# Side-chain changes in a nanobody against a Streptomyces DUF4279 protein

The nanobody covers a patch of β-strands and neighboring loops on a DUF4279 domain-containing protein from Streptomyces, a surface that mixes charged, polar and hydrophobic side chains. All structures and binding effects described here are computed, not measured.

Target sequence: MNQQARPGESWTLTDVTLLIQKPDLDPEDVTRRLDIQPSAVRNPGVDRWGPPGETSGQWRLQCDERTTRTFSEQLHFILAAAEGRTSVLQSLNAEGCEISIVIGGYAANDSQLSLTAAELIRLARLDIPLTLTPSLSER

Starting nanobody: EVQLVESGGGLVQAGGSLRLSCAASGSSFRLSILGWYRQAPGKQRVVVASINPLGSTTYSNSVKGRFTISRDNAKNTVYLQMNSLKPEDTAVYYCWLHDFIGFSYWGQGTQVTVSS

Residues are numbered sequentially along each chain, not by an antibody scheme. Each variant is built on and compared with the reference, the best design up to that point.

## 1. L54F and S104T

This pair is predicted to impair binding. In the reference, CDR2 Leu54 rests against target Leu13 and Tyr106, and the backbone of CDR3 Ser104 hydrogen-bonds to target Arg42. The variant has no reliable pose, so neither change can be singled out.

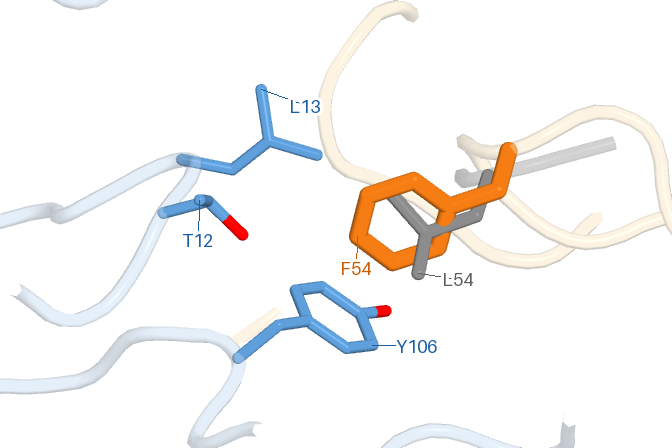
L54F near target Thr12, Leu13 and Tyr106, with the old side chain gray, the new one orange and target residues blue. Each close-up shows one of several predicted models, with close polar atoms joined by dashes; the discussion ignores those that don't recur across predictions.

## 2. P53S and F100P

The calculation strongly disfavors this variant and cannot place it with confidence. CDR2 Pro53 originally lies against target Tyr106, and CDR3 Phe100 covers target Asp15 and Gly104. Both replacements remove nonpolar surface, and moving a proline may also reshape the loops.

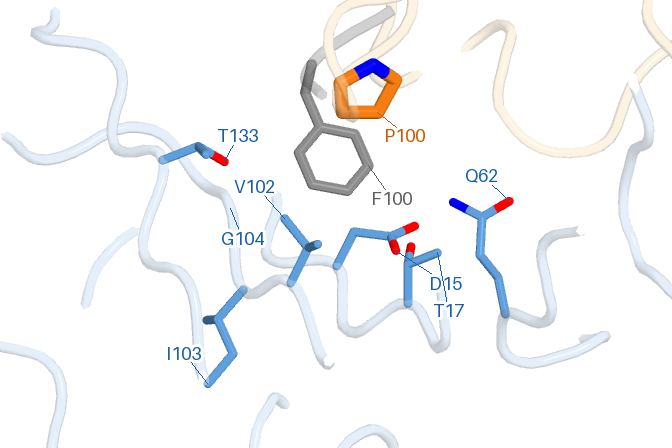
F100P, laid onto the earlier design's pose, near target Asp15, Thr17 and Gly104.

## 3. N52H and S104L

The variant underperforms in silico. CDR2 Asn52 only grazes target Tyr106 and Glu138, and binder Ser104 bonds through its backbone. Both side chains grow, but the uncertain pose leaves the loss unexplained.

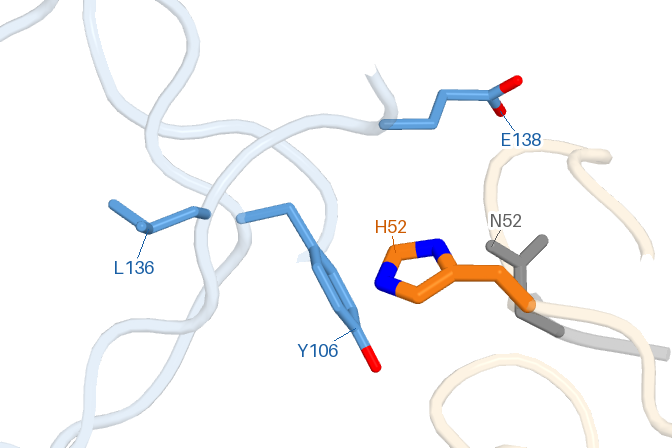
N52H near target Tyr106, Leu136 and Glu138.

## 4. S28N

Predicted binding is essentially unchanged. CDR1 residue 28 trades a hydrogen bond with target Gln62 for one with target Asp15. Binder Ser27 also loses its bond to Gln62, and binder Gly107 its backbone bond to target Arg48. The new bond may simply offset these losses, and Ser28 stays.

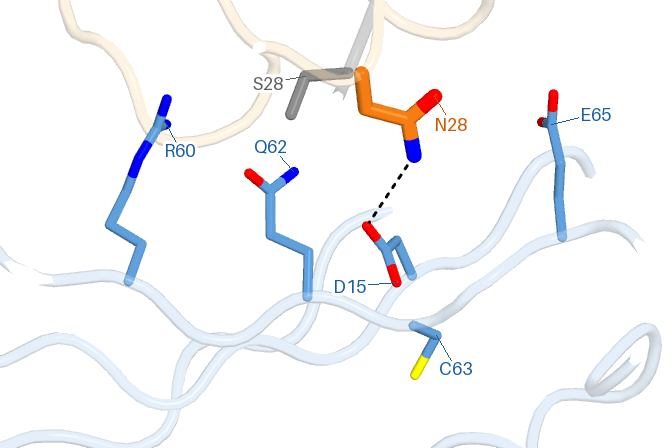
S28N near target Asp15 and Gln62.

## 5. D99N

The modelled interaction gets weaker, and the pose becomes uncertain. In the reference, CDR3 Asp99 forms a salt bridge with target Arg60. Asparagine is similar in size but neutral, so this single change suggests that the negative charge matters.

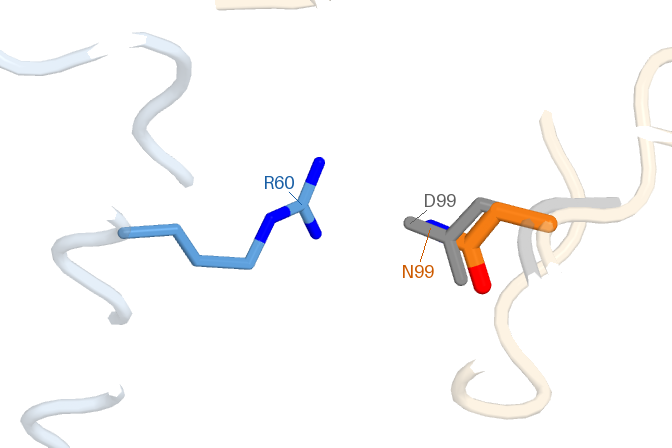
D99N near target Arg60.

## 6. S56N

This change is roughly neutral in the calculation. CDR2 Ser56 has no persistent target contact, and asparagine only brushes target Ser137, Glu138 and Arg139. The position appears peripheral, and serine is kept.

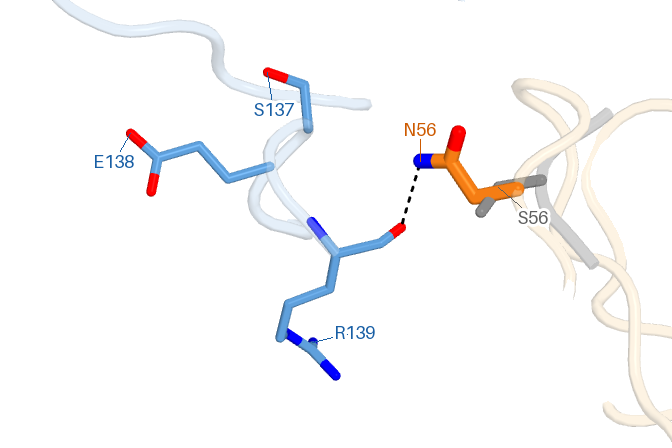
S56N near target Ser137, Glu138 and Arg139.

## 7. L31D and I101L

Together these changes are predicted to destabilize the complex severely. CDR1 Leu31 originally contacts target Leu13 and Asp15, while CDR3 Ile101 sits on target Thr17. A carboxylate beside Asp15 could be repelled, but no dependable pose emerges, and the differently branched leucine may contribute.

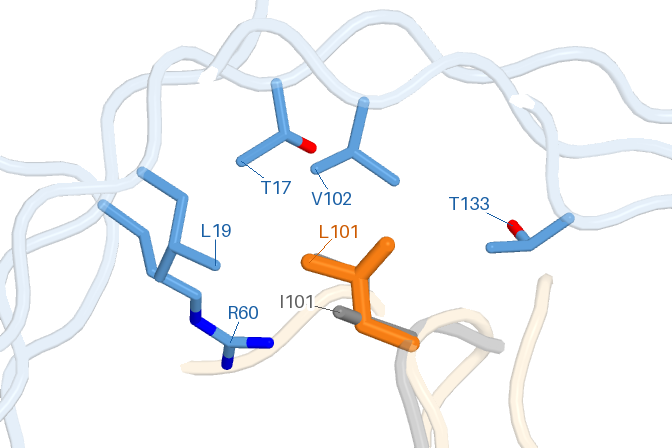
I101L, laid onto the earlier design's pose, near target Thr17, Leu19 and Arg60.

## 8. S27K and L54W

The pair is disfavored by the calculation. CDR1 Ser27 hydrogen-bonds to target Gln62 and the backbone of target Ser39, bonds that a long lysine might not reproduce. Tryptophan adds bulk where binder Leu54 meets target Leu13 and Tyr106. Without a settled pose, both explanations are tentative.

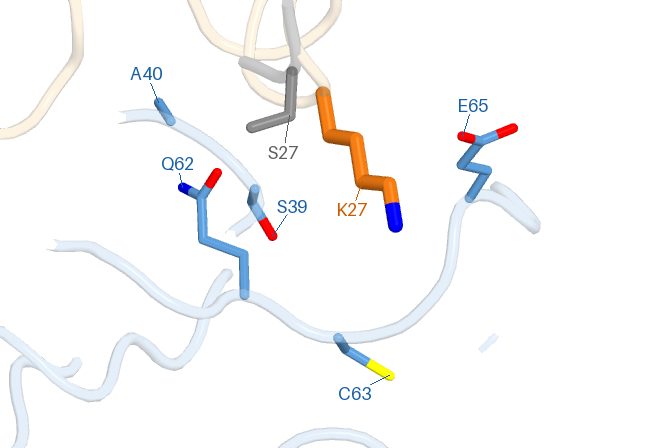
S27K near target Ser39, Gln62 and Glu65.

## 9. L54W and S104P

Binding is predicted to suffer, and the placement is unresolved. Proline lacks the backbone NH and restricts the loop, which could disturb the bond from binder residue 104 to target Arg42. Tryptophan may crowd target Leu13 and Tyr106, though it is never tested alone.

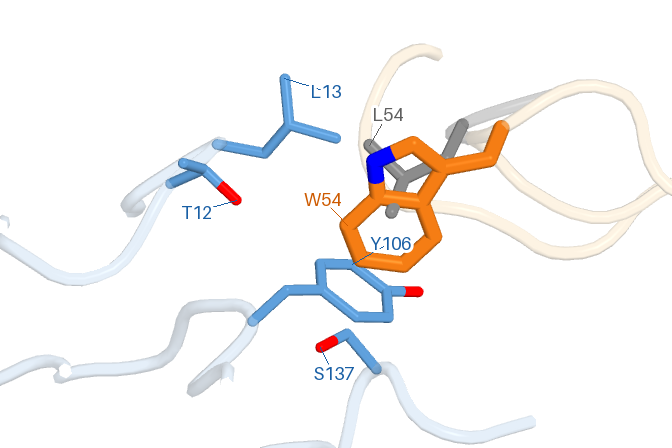
L54W near target Leu13, Tyr106 and Ser137.

## 10. S27T and R30Q

This combination underperforms in silico and yields no trustworthy pose. Threonine keeps the hydroxyl of binder Ser27 but adds a methyl near target Ser39. CDR1 Arg30 has no stable target contact at this stage, so the contacts offer little explanation.

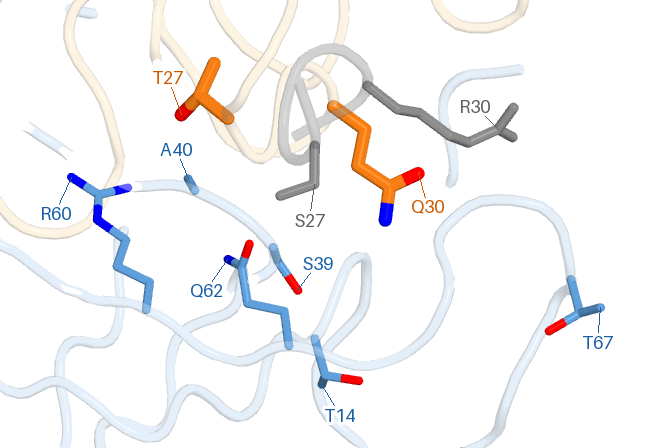
S27T and R30Q near target Thr14, Ser39 and Gln62.

## 11. S28K

The change is predicted to improve binding, and the variant becomes the reference. Where binder Ser28 hydrogen-bonds to target Gln62, lysine lies along target Gln62 and Asp15, forms a salt bridge with Asp15 and bonds to the backbone of target Cys63. Binder Phe100 gains a backbone hydrogen bond to target Thr133, while binder Ser27 loses its bond to Gln62. Since neutral asparagine also reaches Asp15 without benefit, lysine's charge and length probably account for the gain.

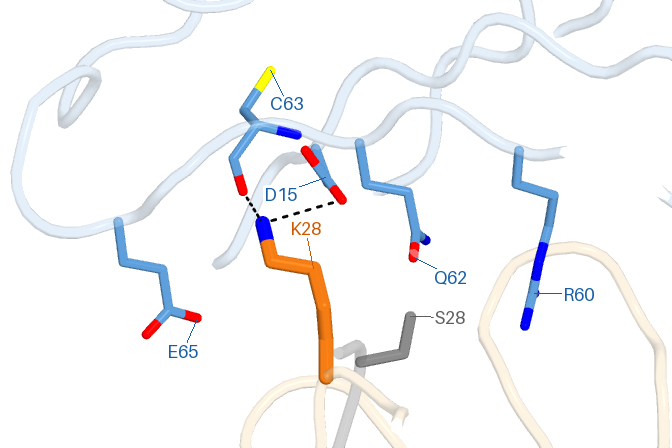
S28K near target Asp15, Gln62 and Cys63.

## 12. L31I and F100Y

The modelled interaction gets stronger, and both changes are carried forward. Binder Ile31 touches target Leu13 and Asp15, as leucine does. Binder Tyr100 keeps phenylalanine's contacts with target Gly104 and Thr133, hydrogen-bonds to target Asp15 and Thr17, and packs against Asp15 and target Val102. Binder Ile101 picks up contact with Thr17, while binder Leu54 leaves target Ser137. A hydroxyl suits these polar strand residues, although its effect is not separated from that of L31I.

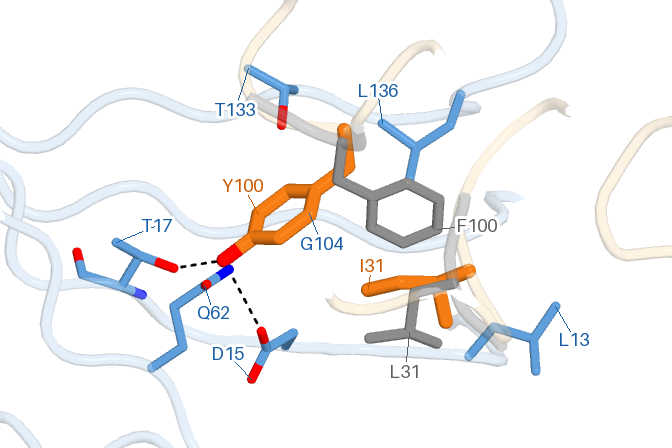
F100Y and L31I near target Leu13, Asp15, Thr17 and Gly104.

## 13. R30F

The calculation shows no clear difference. Binder Arg30 now forms a salt bridge with target Glu65, which phenylalanine exchanges for packing on target Leu13. Binder Ile31 shifts from target Asp15 to Thr14, and binder Leu54 reaches target Thr12. The two arrangements seem comparable, and arginine remains.

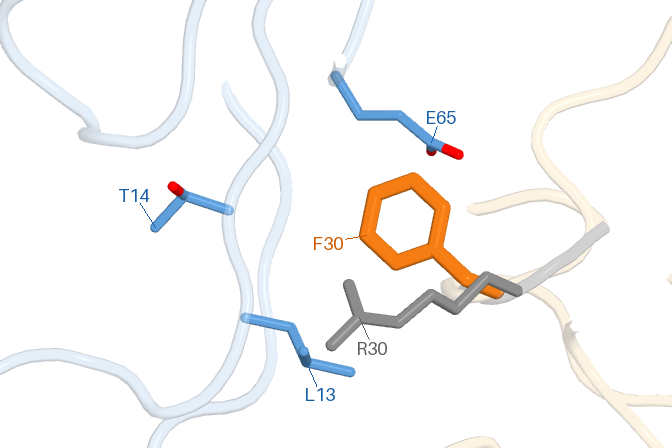
R30F near target Leu13, Thr14 and Glu65.

## 14. N52W and F103N

This variant is predicted to impair binding greatly. Binder Asn52, at the edge of target Tyr106, becomes much bulkier, and CDR3 Phe103 gives up the ring that rests on target Gln58. No convincing pose is found, and either change could be responsible.

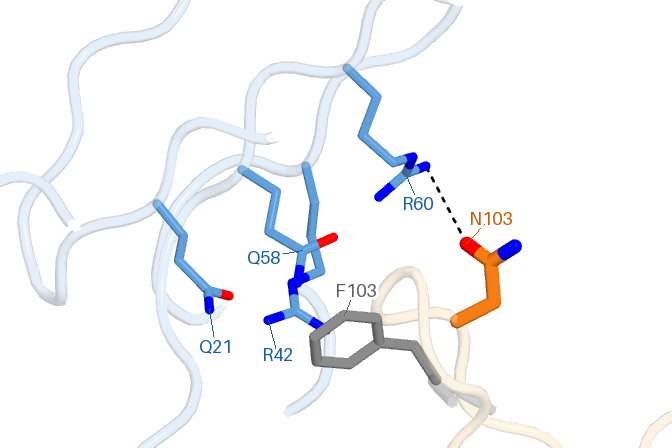
F103N near target Arg42, Gln58 and Arg60.

## 15. W96R and I101Q

The pair underperforms by a wide margin in silico, with no well-defined pose. Binder Ile101 fits against target Thr17, Arg60 and Val102, packing that polar glutamine may not sustain. CDR3 Trp96 makes no lasting target contact but could support the nanobody's own loop structure.

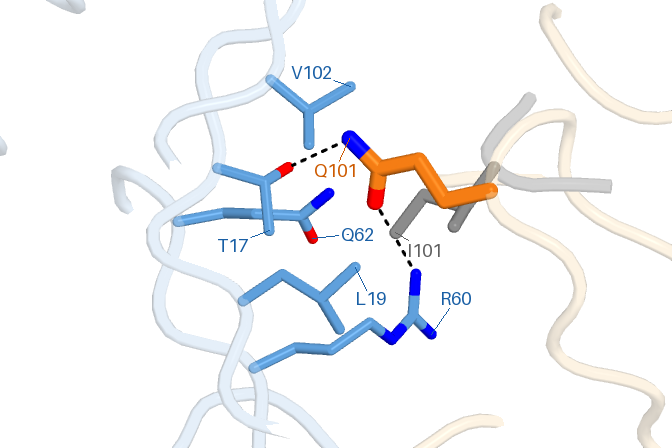
I101Q near target Thr17, Arg60 and Val102.

## 16. L54I and Y100F

These changes are predicted to destabilize the complex. Binder residue 54 keeps target Tyr106 but loses Leu13. Binder Phe100 retains target Asp15, Gly104 and Thr133, yet lacks tyrosine's hydrogen bonds to Asp15 and Thr17 and its packing on target Val102. This fits a useful role for the hydroxyl, though the lost Leu13 contact may also count.

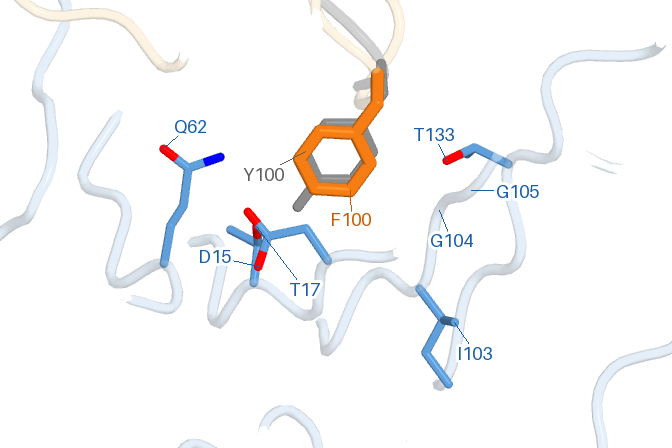
Y100F near target Asp15, Thr17 and Gly104.

## 17. F103S and Y105F

The calculation favors this pair, which enters the reference. Binder Ser103 replaces ring packing on target Gln58 with hydrogen bonds to Gln58 and target Arg60. CDR3 residue 105 still lies against target Arg42 but loses its hydroxyl and its bond to Arg60. Serine may be the better-placed partner for Arg60, but neither change is isolated. Polarity at 103 is no guarantee, given the poor result for asparagine alongside N52W.

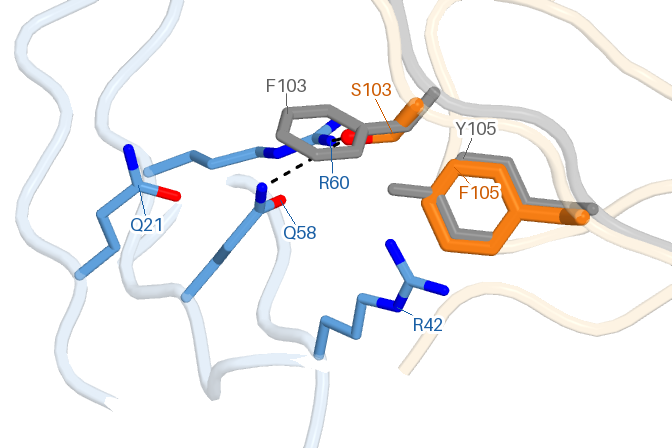
F103S and Y105F near target Arg42, Gln58 and Arg60.

## 18. Y100K and S104W

The modelled interaction gets much weaker. Binder Lys100 keeps the backbone bond to target Thr133 and contacts target Gly104, Gly105 and Ser135, but abandons tyrosine's contacts with target Asp15, Thr17, Val102 and Ile103. Binder Ser104 by now only skims target Arg42, and tryptophan merely adds a glancing contact with target Pro51. Binder Lys28 gains packing on target Glu65. Losing the tyrosine is a plausible cause, although the changes are confounded.

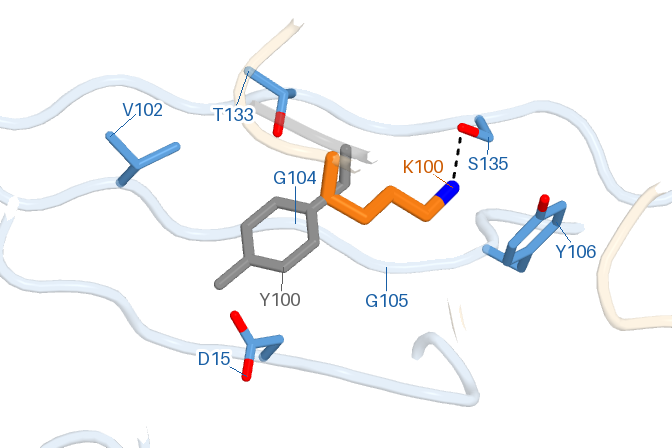
Y100K near target Asp15, Gly104, Thr133 and Ser135.

## The final design and what the target wants

The best design is variant 17, carrying S28K, L31I, F100Y, F103S and Y105F. It is predicted to bind far better than the starting nanobody, with moderate confidence in the modelled interface.

Final nanobody: EVQLVESGGGLVQAGGSLRLSCAASGSKFRISILGWYRQAPGKQRVVVASINPLGSTTYSNSVKGRFTISRDNAKNTVYLQMNSLKPEDTAVYYCWLHDYIGSSFWGQGTQVTVSS

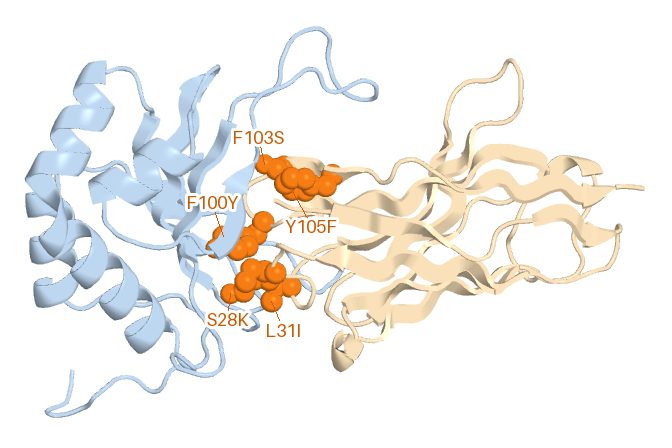
The whole final complex, with the target pale blue, the binder pale orange and side chains that differ from the start as orange spheres.

The predictions favor complementary charges on the target's strands: binder Lys28 for target Asp15, and binder Asp99 for target Arg60. These are the best-supported preferences, because single changes isolate them. Evidence from paired changes favors tyrosine at binder position 100, its ring on target Val102 to Gly104 and its hydroxyl available to Asp15 and Thr17. It also favors binder Ser103 beside target Gln58 and Arg60, together with Phe105 on target Arg42.

Hydrophobic packing completes the modelled interface. Binder Ile31, Pro53 and Leu54 cover target Leu13 and Tyr106, binder Ile101 meets target Thr17 and Leu19, and framework Trp106 rests on target Trp49. Binder positions 30 and 56 tolerate the single changes tried.

The predictions argue against neutralizing binder Asp99. Less certainly, since each comes with a second change, they discourage an acid at binder position 31, larger residues at 52 or 104, aromatics at 54, proline or lysine at 100, and replacing Ser27 or Ile101.